Computed Sequence Variants of a Nanobody Against a Toxin-Antitoxin PIN Domain Nuclease

The target is a PIN domain nuclease, a component of a toxin-antitoxin system, from the FCB group of bacteria; the sequence shown may be one domain of a longer protein. In such systems the toxin is typically an RNA-cutting enzyme held in check by its partner antitoxin. The binder is a nanobody of 122 residues, numbered sequentially along the chain. Both the structures and the effects described here are computed, with each complex judged at its binding interface, and nothing has been measured.

Target sequence: MNILLDTHILIWSIVDPDQIPKPILNKIEDSGNKVYVSYITLWEIALKQSIGKLDLKGFDIKDLPDFCIQQGFEFISLESSDSLGISNLPSKENHRDPFDRMLIVQAKNRDYFFASVDEKMDQYRADGLKLLNS

Starting nanobody sequence: QVQLQESGGGLVQAGGSLRLSCAAAGRTDDIVISGWFRQAPGKEREFVGTMLYSIRKTYYADSVKGRFIISRDNAKNTVYLQMNSLKPEDTAVYYCAALERMVDDLDDWSYWGQGTQVTVSS

Predicted structure:
């Protein structure tokens, strides 16, 4: 299967993979699956660190690309259909994070499974989002 | 609960070396990151370096890169800071810190040591 990671799953894979629920971790580590990381996630990490909203405990974000390659993760870039597709993603009153919403659109556009532990993601199933391990 | 205790501080001449130890006691199995910080008088506490256990990588502040080396002895539950080519500006109280697995958002370090004084004379 093709799996897109949310930002928290990527951060946990660096800091403590055991924080990732075993069903998700097993899918990520299965060599039969393709695991993707969006450049939107790299942008989110860099932005939040620069404004003091994310502390990676000394991890150098310049190492993110090499870390992802070493894990066998592949990158996806932003296409115009991704950027414009957010206009068709219904608003959710309890979920407004623009980074998460962009990742949801990217997963939908590519028919990827989305790896996340955020329970708010379940509401996007009605919009065609495929969630990992459910 | 984890308790951290630094040792190995002291007076050393510029250009000299010193090795600090951070001994961890208690339930240490869930420690996933170790860090070193320092605070000079009248200054804010600053990052020195970190060891991320899962990826086996160390990271350092620019001011100490190439001079300081973090290592770990799992059998002794001890993390070391090897400080080489010491300069007077390295004079500070050095603190070790540990991050426990159960921290959801990486906002704070879970445990801190009491500190050990390092003084580098010219």
């Amino acid at each position: 299967m093709n799996i897109l990671l949310d930002t928290h799953i990527l951060i946990w894979s660096i800091v403590d993979p055991d924080q990732i629920p075993k069903p998700i971790l097993n899918k990520i580590e299965d060599s039969g699956n393709k695991v993707y990381v969006s450049y939107i996630t790299l942008w989110e990490i860099a932005l939040k660190q620069s404004i003091g909203k994310l502390d990676l405990k000394g991890f150098d974000i310049k190492d993110l690309p090499d870390f992802c390659i070493q894990q066998g993760f592949e990158f996806i870039s932003l296409e115009s259909s991704d950027s414009l597709g957010i206009s068709n993603l219904p608003s959710k009153e309890n979920h407004r994070d623009p980074f998460d919403r962009m990742l949801i659109v990217q997963a939908k556009n590519r028919d990827y499974f989305f790896a996340s532990v955020d329970e708010k993601m379940d509401q996007y199933r009605a919009d065609g989002l495929k969630l990992l391990n459910s | 609960q984890v308790q951290l205790q630094e040792s190995g501080g002291g007076l050393v001449q510029a250009g000299g070396s010193l090795r600090l130890s951070c001994a961890a006691a208690g339930r240490t199995d869930d420690i996933v990151i170790s860090g070193w910080f320092r605070q000079a008088p009248g200054k804010e506490r600053e990052f020195v370096g970190t060891m991320l256990y899962s990826i086996r990588k160390t990271y350092y502040a620019d001011s100490v890169k190439g001079r300081f080396i973090i290592s770990r002895d799992n059998a002794k539950n001890t993390v070391y800071l090897q400080m080489n080519s010491l300069k007077p500006e390295d004079t500070a109280v050095y603190y070790c810190a540990a991050l426990e697995r159960m921290v959801d958002d990486l906002d704070d370090w879970s445990y801190w040591g009491q500190g050990t004084q390092v003084t580098v004379s010219s």

The site combines two stretches of the target. The first runs from His8 to Gln19 and is mostly helical, with Ile11, Ile14, Val15 and Pro17 offering greasy surface and Asp16 and Asp18 offering negative charge. The second runs from Asp55 to Phe67, where a loop containing Leu56, Lys57, Gly58, Phe59 and Asp60 leads into a helix bearing Asp63 and Phe67. In the starting model, the binder's Ile33, Thr50, Leu99 and Trp109 gather around target Lys57. Binder Leu52 and Ile55 meet Phe59, Tyr59 reaches Asp63, and Arg101 forms salt bridges with Asp16 and Asp18.

1. Where D104G is made, this binder's predicted affinity is preserved. Asp104, in CDR3, makes only marginal contact with target Trp12. Gly104 gains a hydrogen bond to Trp12 through its backbone, and binder Asp105 gains one to His8, while Arg101 no longer packs against Asp18. These small gains and losses plausibly cancel. The starting nanobody remains the best design so far.

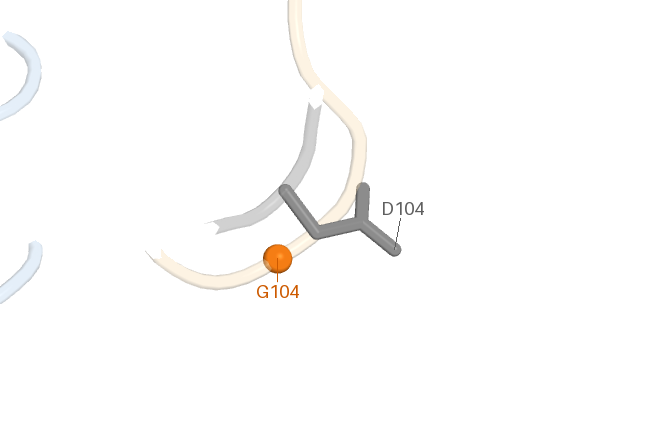
Close-up of D104G, with the old side chain gray and the new one orange; target residues are shown in blue in these views, but none is close enough to be drawn here. In every panel, a dashed line is a polar contact in that particular model; some don't hold up in repeat predictions, and the text doesn't count them.

2. Per the modelling, I33M and Y59S together appear to compromise binding severely. Ile33, in CDR1, packs against target Lys57. Tyr59, in CDR2, covers Gly58, Phe59, Asp60 and Asp63 and hydrogen-bonds to Asp63. The variant has no reliable predicted placement, so its new contacts are unknown. Serine is much smaller than tyrosine and has no ring, which may leave this surface uncovered, but the pair does not show which replacement matters more. The best design so far is unchanged.

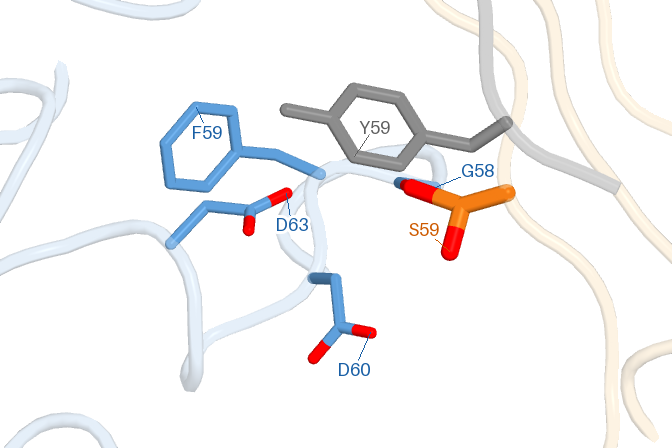
Close-up of Y59S, with target Gly58, Phe59, Asp60 and Asp63.

3. In this binder, W109D greatly reduces predicted binding. Trp109, in CDR3, lies against target Lys57, and with aspartate there the complex can no longer be placed with confidence. The acid's charge is opposite to that of lysine, yet this does not rescue the variant, which suggests that the broad aromatic surface counts for more. Trp109 is kept.

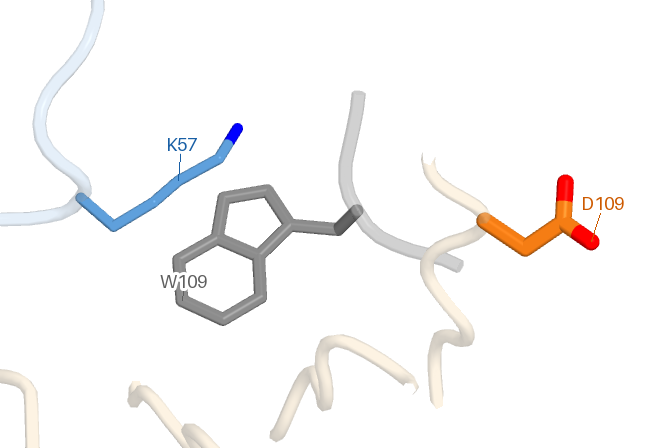
Close-up of W109D, with the variant laid onto the earlier design's pose and target Lys57 drawn.

4. Where M102T and W109F are made together, this binder's predicted affinity slips, by a clear but not drastic margin. Met102, in CDR3, sits at the edge of target Gln19, and Thr102 gains a backbone hydrogen bond to it. Phe109 still packs against Lys57, as Trp109 does. A phenylalanine offers less aromatic surface than a tryptophan, which may explain the loss, though the two effects are not separated. The starting nanobody is still the best design so far.

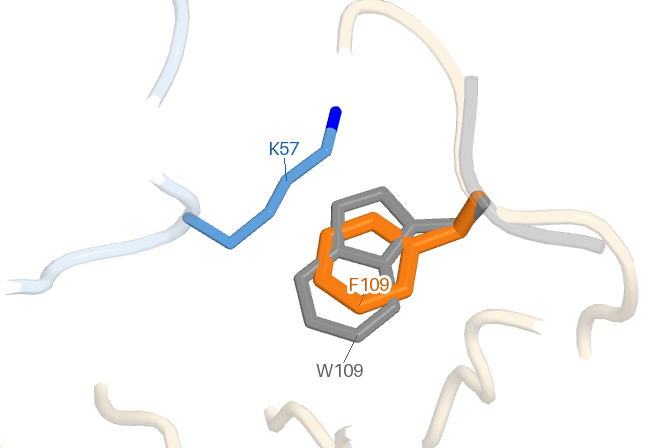
Close-up of W109F, with target Lys57.

5. Per the modelling, V32M and D108Y together appear to compromise binding severely. Val32, in CDR1, packs against target Asp16, while Asp108, in CDR3, lies at the margin of Lys57. Neither new side chain has a dependable predicted position. Both are bulkier than the residues they replace and may fit poorly, but the contacts do not settle the matter. Neither is carried forward.

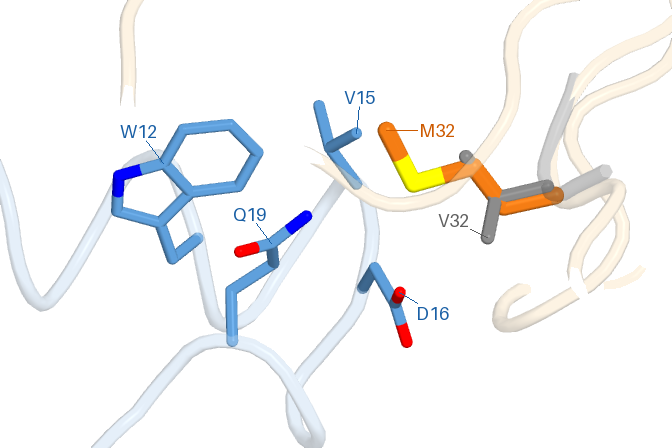
Close-up of V32M, with target Trp12, Val15, Asp16 and Gln19.

6. In this binder, Y59L greatly reduces predicted binding. This variant tests position 59 alone. Tyr59 covers Gly58, Phe59, Asp60 and Asp63 and hydrogen-bonds to Asp63. Leucine is greasy but has neither a ring nor a polar group, so it cannot make that bond, and the predicted complex loses its definition. Tyr59 stays in the best design so far.

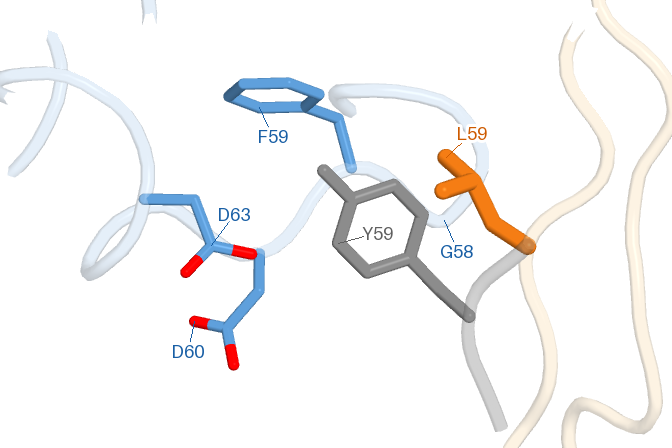
Close-up of Y59L, with target Gly58, Phe59, Asp60 and Asp63.

7. Where S54A and M102G are made together, this binder's predicted affinity climbs clearly. Ser54, in CDR2, hydrogen-bonds to the backbone of target Ile14 and Val15 and packs against Pro17; Ala54 keeps only the Pro17 contact. Gly102 gains a backbone hydrogen bond to Gln19. Tyr59 no longer packs against Asp63, nor Arg101 against Asp18. A small nonpolar side chain may suit the proline better than a hydroxyl does, but the credit cannot be divided between the two replacements. This variant becomes the best design so far.

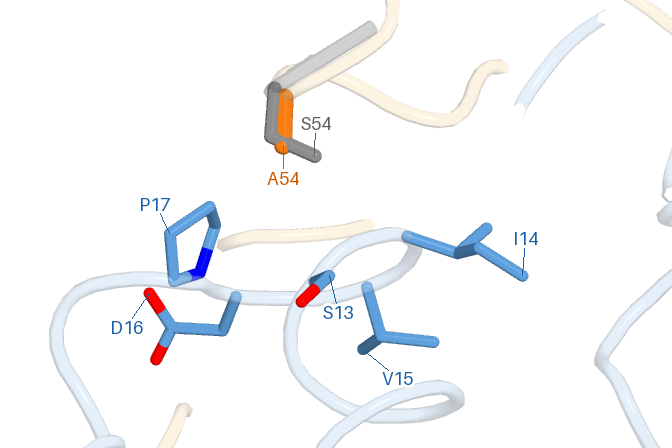
Close-up of S54A, with target Ser13, Ile14, Val15, Asp16 and Pro17.

8. Per the modelling, V32Y and D107N together appear to be neutral. Tyr32 reaches further than Val32, packing against target Trp12, Val15 and Asp16 and hydrogen-bonding to Gln19. Position 107, in CDR3, loses its backbone hydrogen bond to Lys57, although Asp108 gains one. Contacts from Thr50 to Gly58, Ala54 to Pro17 and Gly102 to Gln19 also disappear. The larger tyrosine may simply trade some contacts for others. The best design so far keeps Val32 and Asp107.

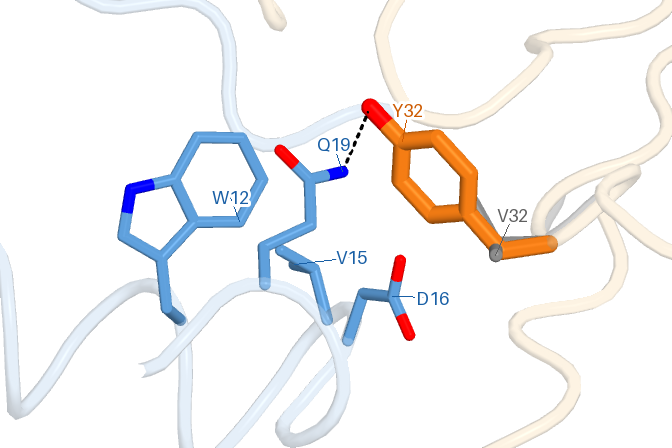
Close-up of V32Y, with target Trp12, Val15, Asp16 and Gln19.

9. In this binder, A54S and R56G together reduce predicted binding, plainly though not drastically. Ser54 regains a hydrogen bond to the backbone of target Ile14 and still packs against Pro17. Position 56, in CDR2, has no steady target contact before or after. Thr50 loses its packing on Gly58, and Gly102 its backbone bond to Gln19. The serine's extra bond evidently does not compensate, but the contacts do not show which replacement is responsible. Ala54 and Arg56 are retained.

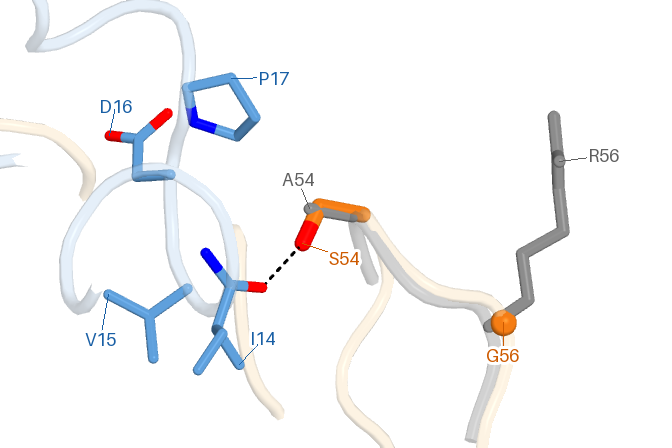
Close-up of A54S and R56G, with target Ile14, Val15, Asp16 and Pro17.

10. Where L99R and L106I are made together, this binder's predicted affinity slips severely. Leu99 packs against target Lys57. Leu106, also in CDR3, packs against Val15 and Leu56 and makes a backbone hydrogen bond to Lys57. The variant yields no trustworthy arrangement. Arginine brings positive charge towards a positively charged lysine, a likely source of repulsion, though the part played by L106I is not isolated. Both leucines stay.

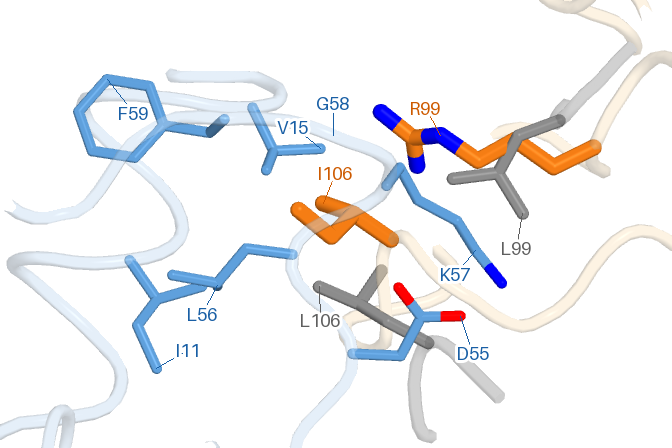
Close-up of L106I and L99R, with the variant laid onto the earlier design's pose and target Ile11, Val15, Asp55, Leu56, Lys57, Gly58 and Phe59 drawn.

11. Per the modelling, I33D appears to compromise binding severely. Ile33 packs against target Val15 and Lys57, whereas Asp33 only grazes Val15. Arg101 loses its salt bridge with Asp16 and its packing on Asp16 and Gln19. New contacts from Leu52 to Lys57, Arg101 to Asp18 and the Gly102 backbone to Asp16 do not make up for this. A charged side chain is probably a poor substitute for a greasy one beside valine. Ile33 is kept.

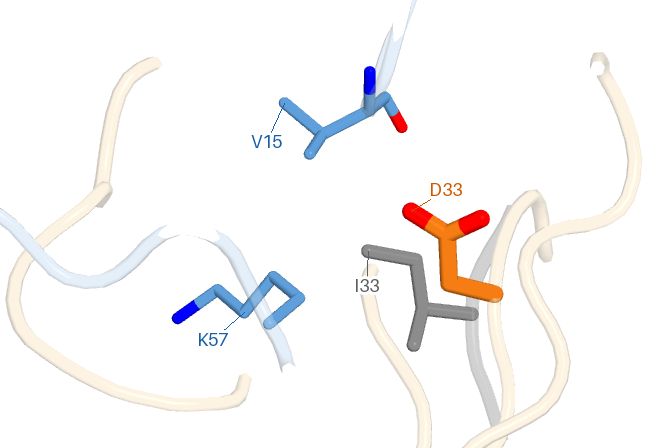
Close-up of I33D, with target Val15 and Lys57.

12. In this binder, Y59M greatly reduces predicted binding. Tyr59 packs against target Gly58, Phe59 and Asp60 and hydrogen-bonds to Asp63. Methionine is long and greasy but lacks both the ring and the hydroxyl, and no credible placement results. As with leucine, nonpolar bulk alone seems insufficient here. Tyr59 remains.

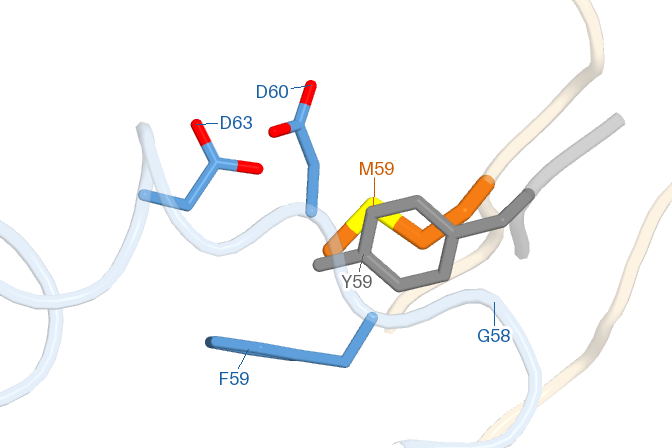
Close-up of Y59M, with target Gly58, Phe59, Asp60 and Asp63.

13. Where L52F and L99R are made together, this binder's predicted affinity slips severely. Leu52, in CDR2, packs against target Phe59, and Leu99 packs against Lys57. Neither replacement has a settled predicted position. Arginine facing lysine again suggests charge repulsion, but this variant alone cannot show whether Phe52 also does harm. The best design so far keeps both leucines.

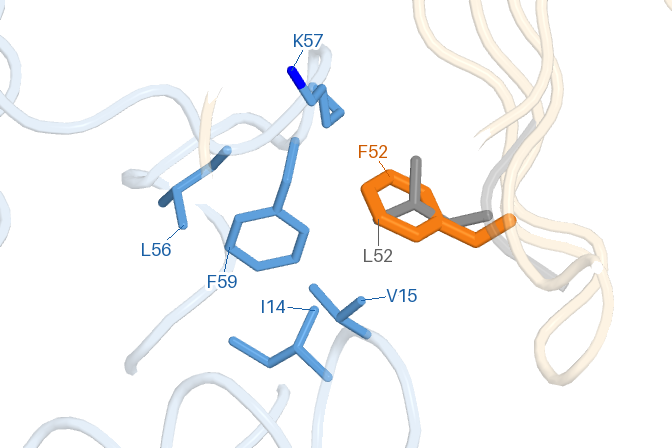
Close-up of L52F, with the variant laid onto the earlier design's pose and target Ile14, Val15, Leu56, Lys57 and Phe59 drawn.

14. Per the modelling, I33L and A54L together appear to compromise binding severely. Ile33 packs against target Val15 and Lys57, and Ala54 against Pro17. With both leucines in place the predicted pose is unreliable. The extra size at position 54 may crowd the proline, but the two replacements are not separated. Ile33 and Ala54 are retained.

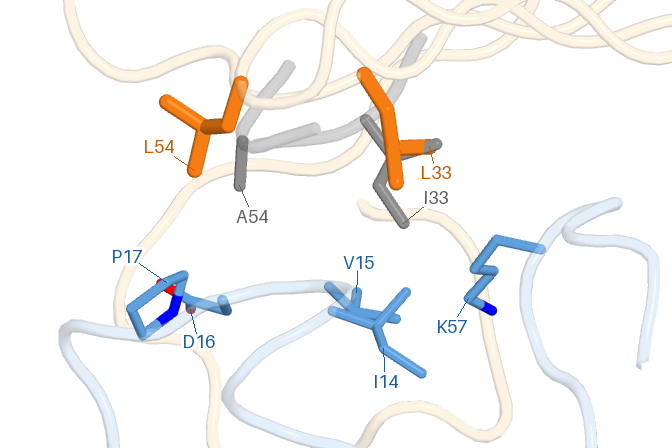
Close-up of A54L and I33L, with target Ile14, Val15, Asp16, Pro17 and Lys57.

15. In this binder, L52F clearly boosts predicted binding. Leu52 packs against target Phe59 alone, while Phe52 packs against Ile14, Lys57 and Phe59. Val32 also gains contact with Val15, and Thr50 loses its packing on Gly58. The larger aromatic side chain probably covers more of this greasy patch. Since L52F helps here, L99R most likely accounts for the failure when the two are combined. This variant becomes the best design so far.

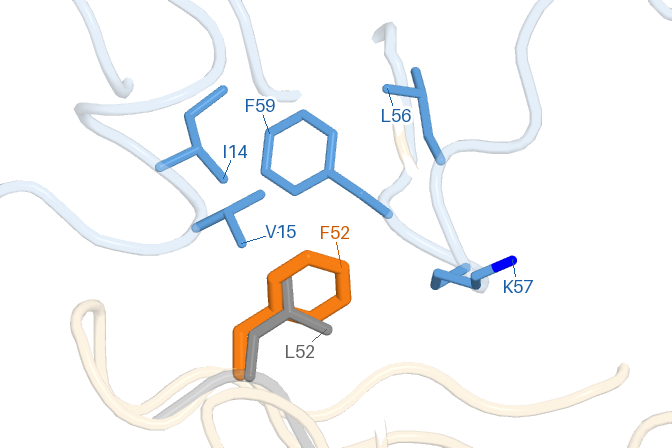
Close-up of L52F, with target Ile14, Val15, Leu56, Lys57 and Phe59.

16. Where T50I and Y59F are made together, this binder's predicted affinity slips severely. Thr50, in CDR2, hydrogen-bonds to the backbone of target Lys57, and Tyr59 hydrogen-bonds to Asp63. Both replacements remove a hydroxyl, so neither side chain can make its former bond, and the complex has no dependable pose. Phe59 keeps the ring, which hints that a ring alone is not enough, but T50I may share the blame. Thr50 and Tyr59 stay.

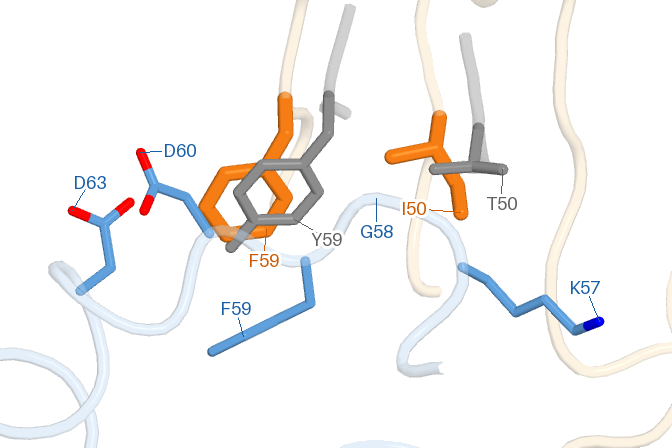
Close-up of Y59F and T50I, with target Lys57, Gly58, Phe59, Asp60 and Asp63.

17. Per the modelling, G102W and W109Q together appear to compromise binding severely. Trp102 packs against target Ile11, Val15 and Leu54, whereas Gln109 loses steady contact with Lys57. The whole pose shifts: Arg101 gives up its salt bridges with Asp16 and Asp18, while the binder's own Lys57 gains one with target Asp63. The bulky Trp102 may force this shift, though the loss of Trp109 could contribute. Gly102 and Trp109 are kept.

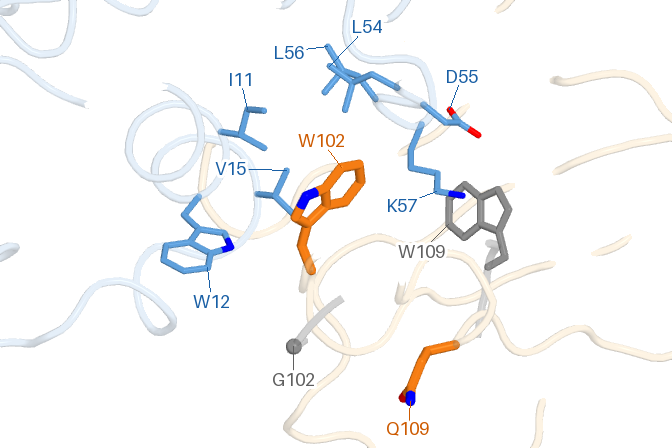
Close-up of G102W and W109Q, with the old binder laid onto the new pose and target Ile11, Trp12, Val15, Leu54, Asp55, Leu56 and Lys57 drawn.

18. In this binder, V32G and I55Q together greatly reduce predicted binding. Val32 packs against target Val15 and Asp16, and Ile55, in CDR2, against Ile14, Phe59 and Phe67. No firm placement emerges for the variant. Glycine removes a side chain and glutamine puts a polar group among greasy residues, so both may hurt. Neither is carried forward.

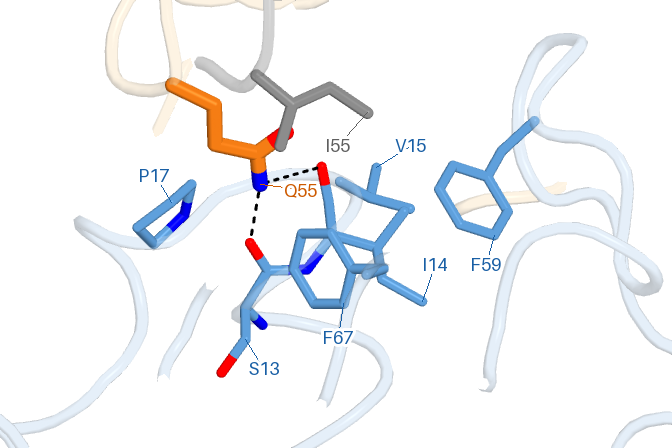
Close-up of I55Q, with target Ser13, Ile14, Val15, Pro17, Phe59 and Phe67.

The best design overall is the variant of paragraph 15, which carries S54A, M102G and L52F. Its predicted binding is far better than that of the starting nanobody, and its interface is modelled with confidence.

Final nanobody sequence: QVQLQESGGGLVQAGGSLRLSCAAAGRTDDIVISGWFRQAPGKEREFVGTMFYAIRKTYYADSVKGRFIISRDNAKNTVYLQMNSLKPEDTAVYYCAALERGVDDLDDWSYWGQGTQVTVSS

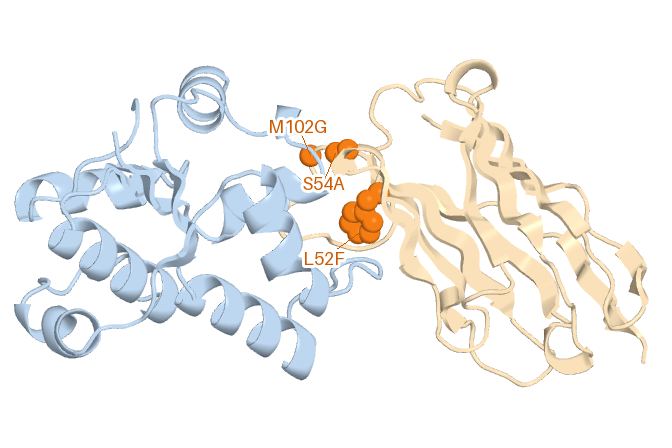
The whole final complex, with the target pale blue, the binder pale orange, and the side chains that differ from the start shown as orange spheres.

Taken together, the predictions favor a binder that meets this target with a greasy core and a few well-placed polar contacts. At position 52 they favor phenylalanine, which spans target Ile14, Lys57 and Phe59. Position 59 favors tyrosine: leucine and methionine each fail alone, and serine and phenylalanine fail in company. Around target Lys57, Trp109 is best left alone, since aspartate fails by itself and phenylalanine and glutamine do worse in pairs. Leu99 should not become arginine, whose charge matches that of the lysine. Ile33 favors a greasy side chain, as aspartate fails alone, though the methionine and leucine variants suggest that not every greasy substitute will do.

Next to target Pro17, position 54 seems to want something small and nonpolar; alanine does better than serine or leucine, but always alongside a second replacement. Glycine at 102 belongs to an improved pair, so its own share is uncertain. Position 32 tolerates tyrosine when paired with D107N, while the pairs containing methionine or glycine fail. Arg101 is never replaced, but its salt bridges with Asp16 and Asp18 suit the target's acidic edge, and two poor variants disturb them. Thr50 and Ile55 are best kept for now, since each was changed only within a failing pair. The main things to avoid are positive charge facing Lys57, polar or charged groups in the greasy patches, and the assumption that an added hydrogen bond always pays for itself.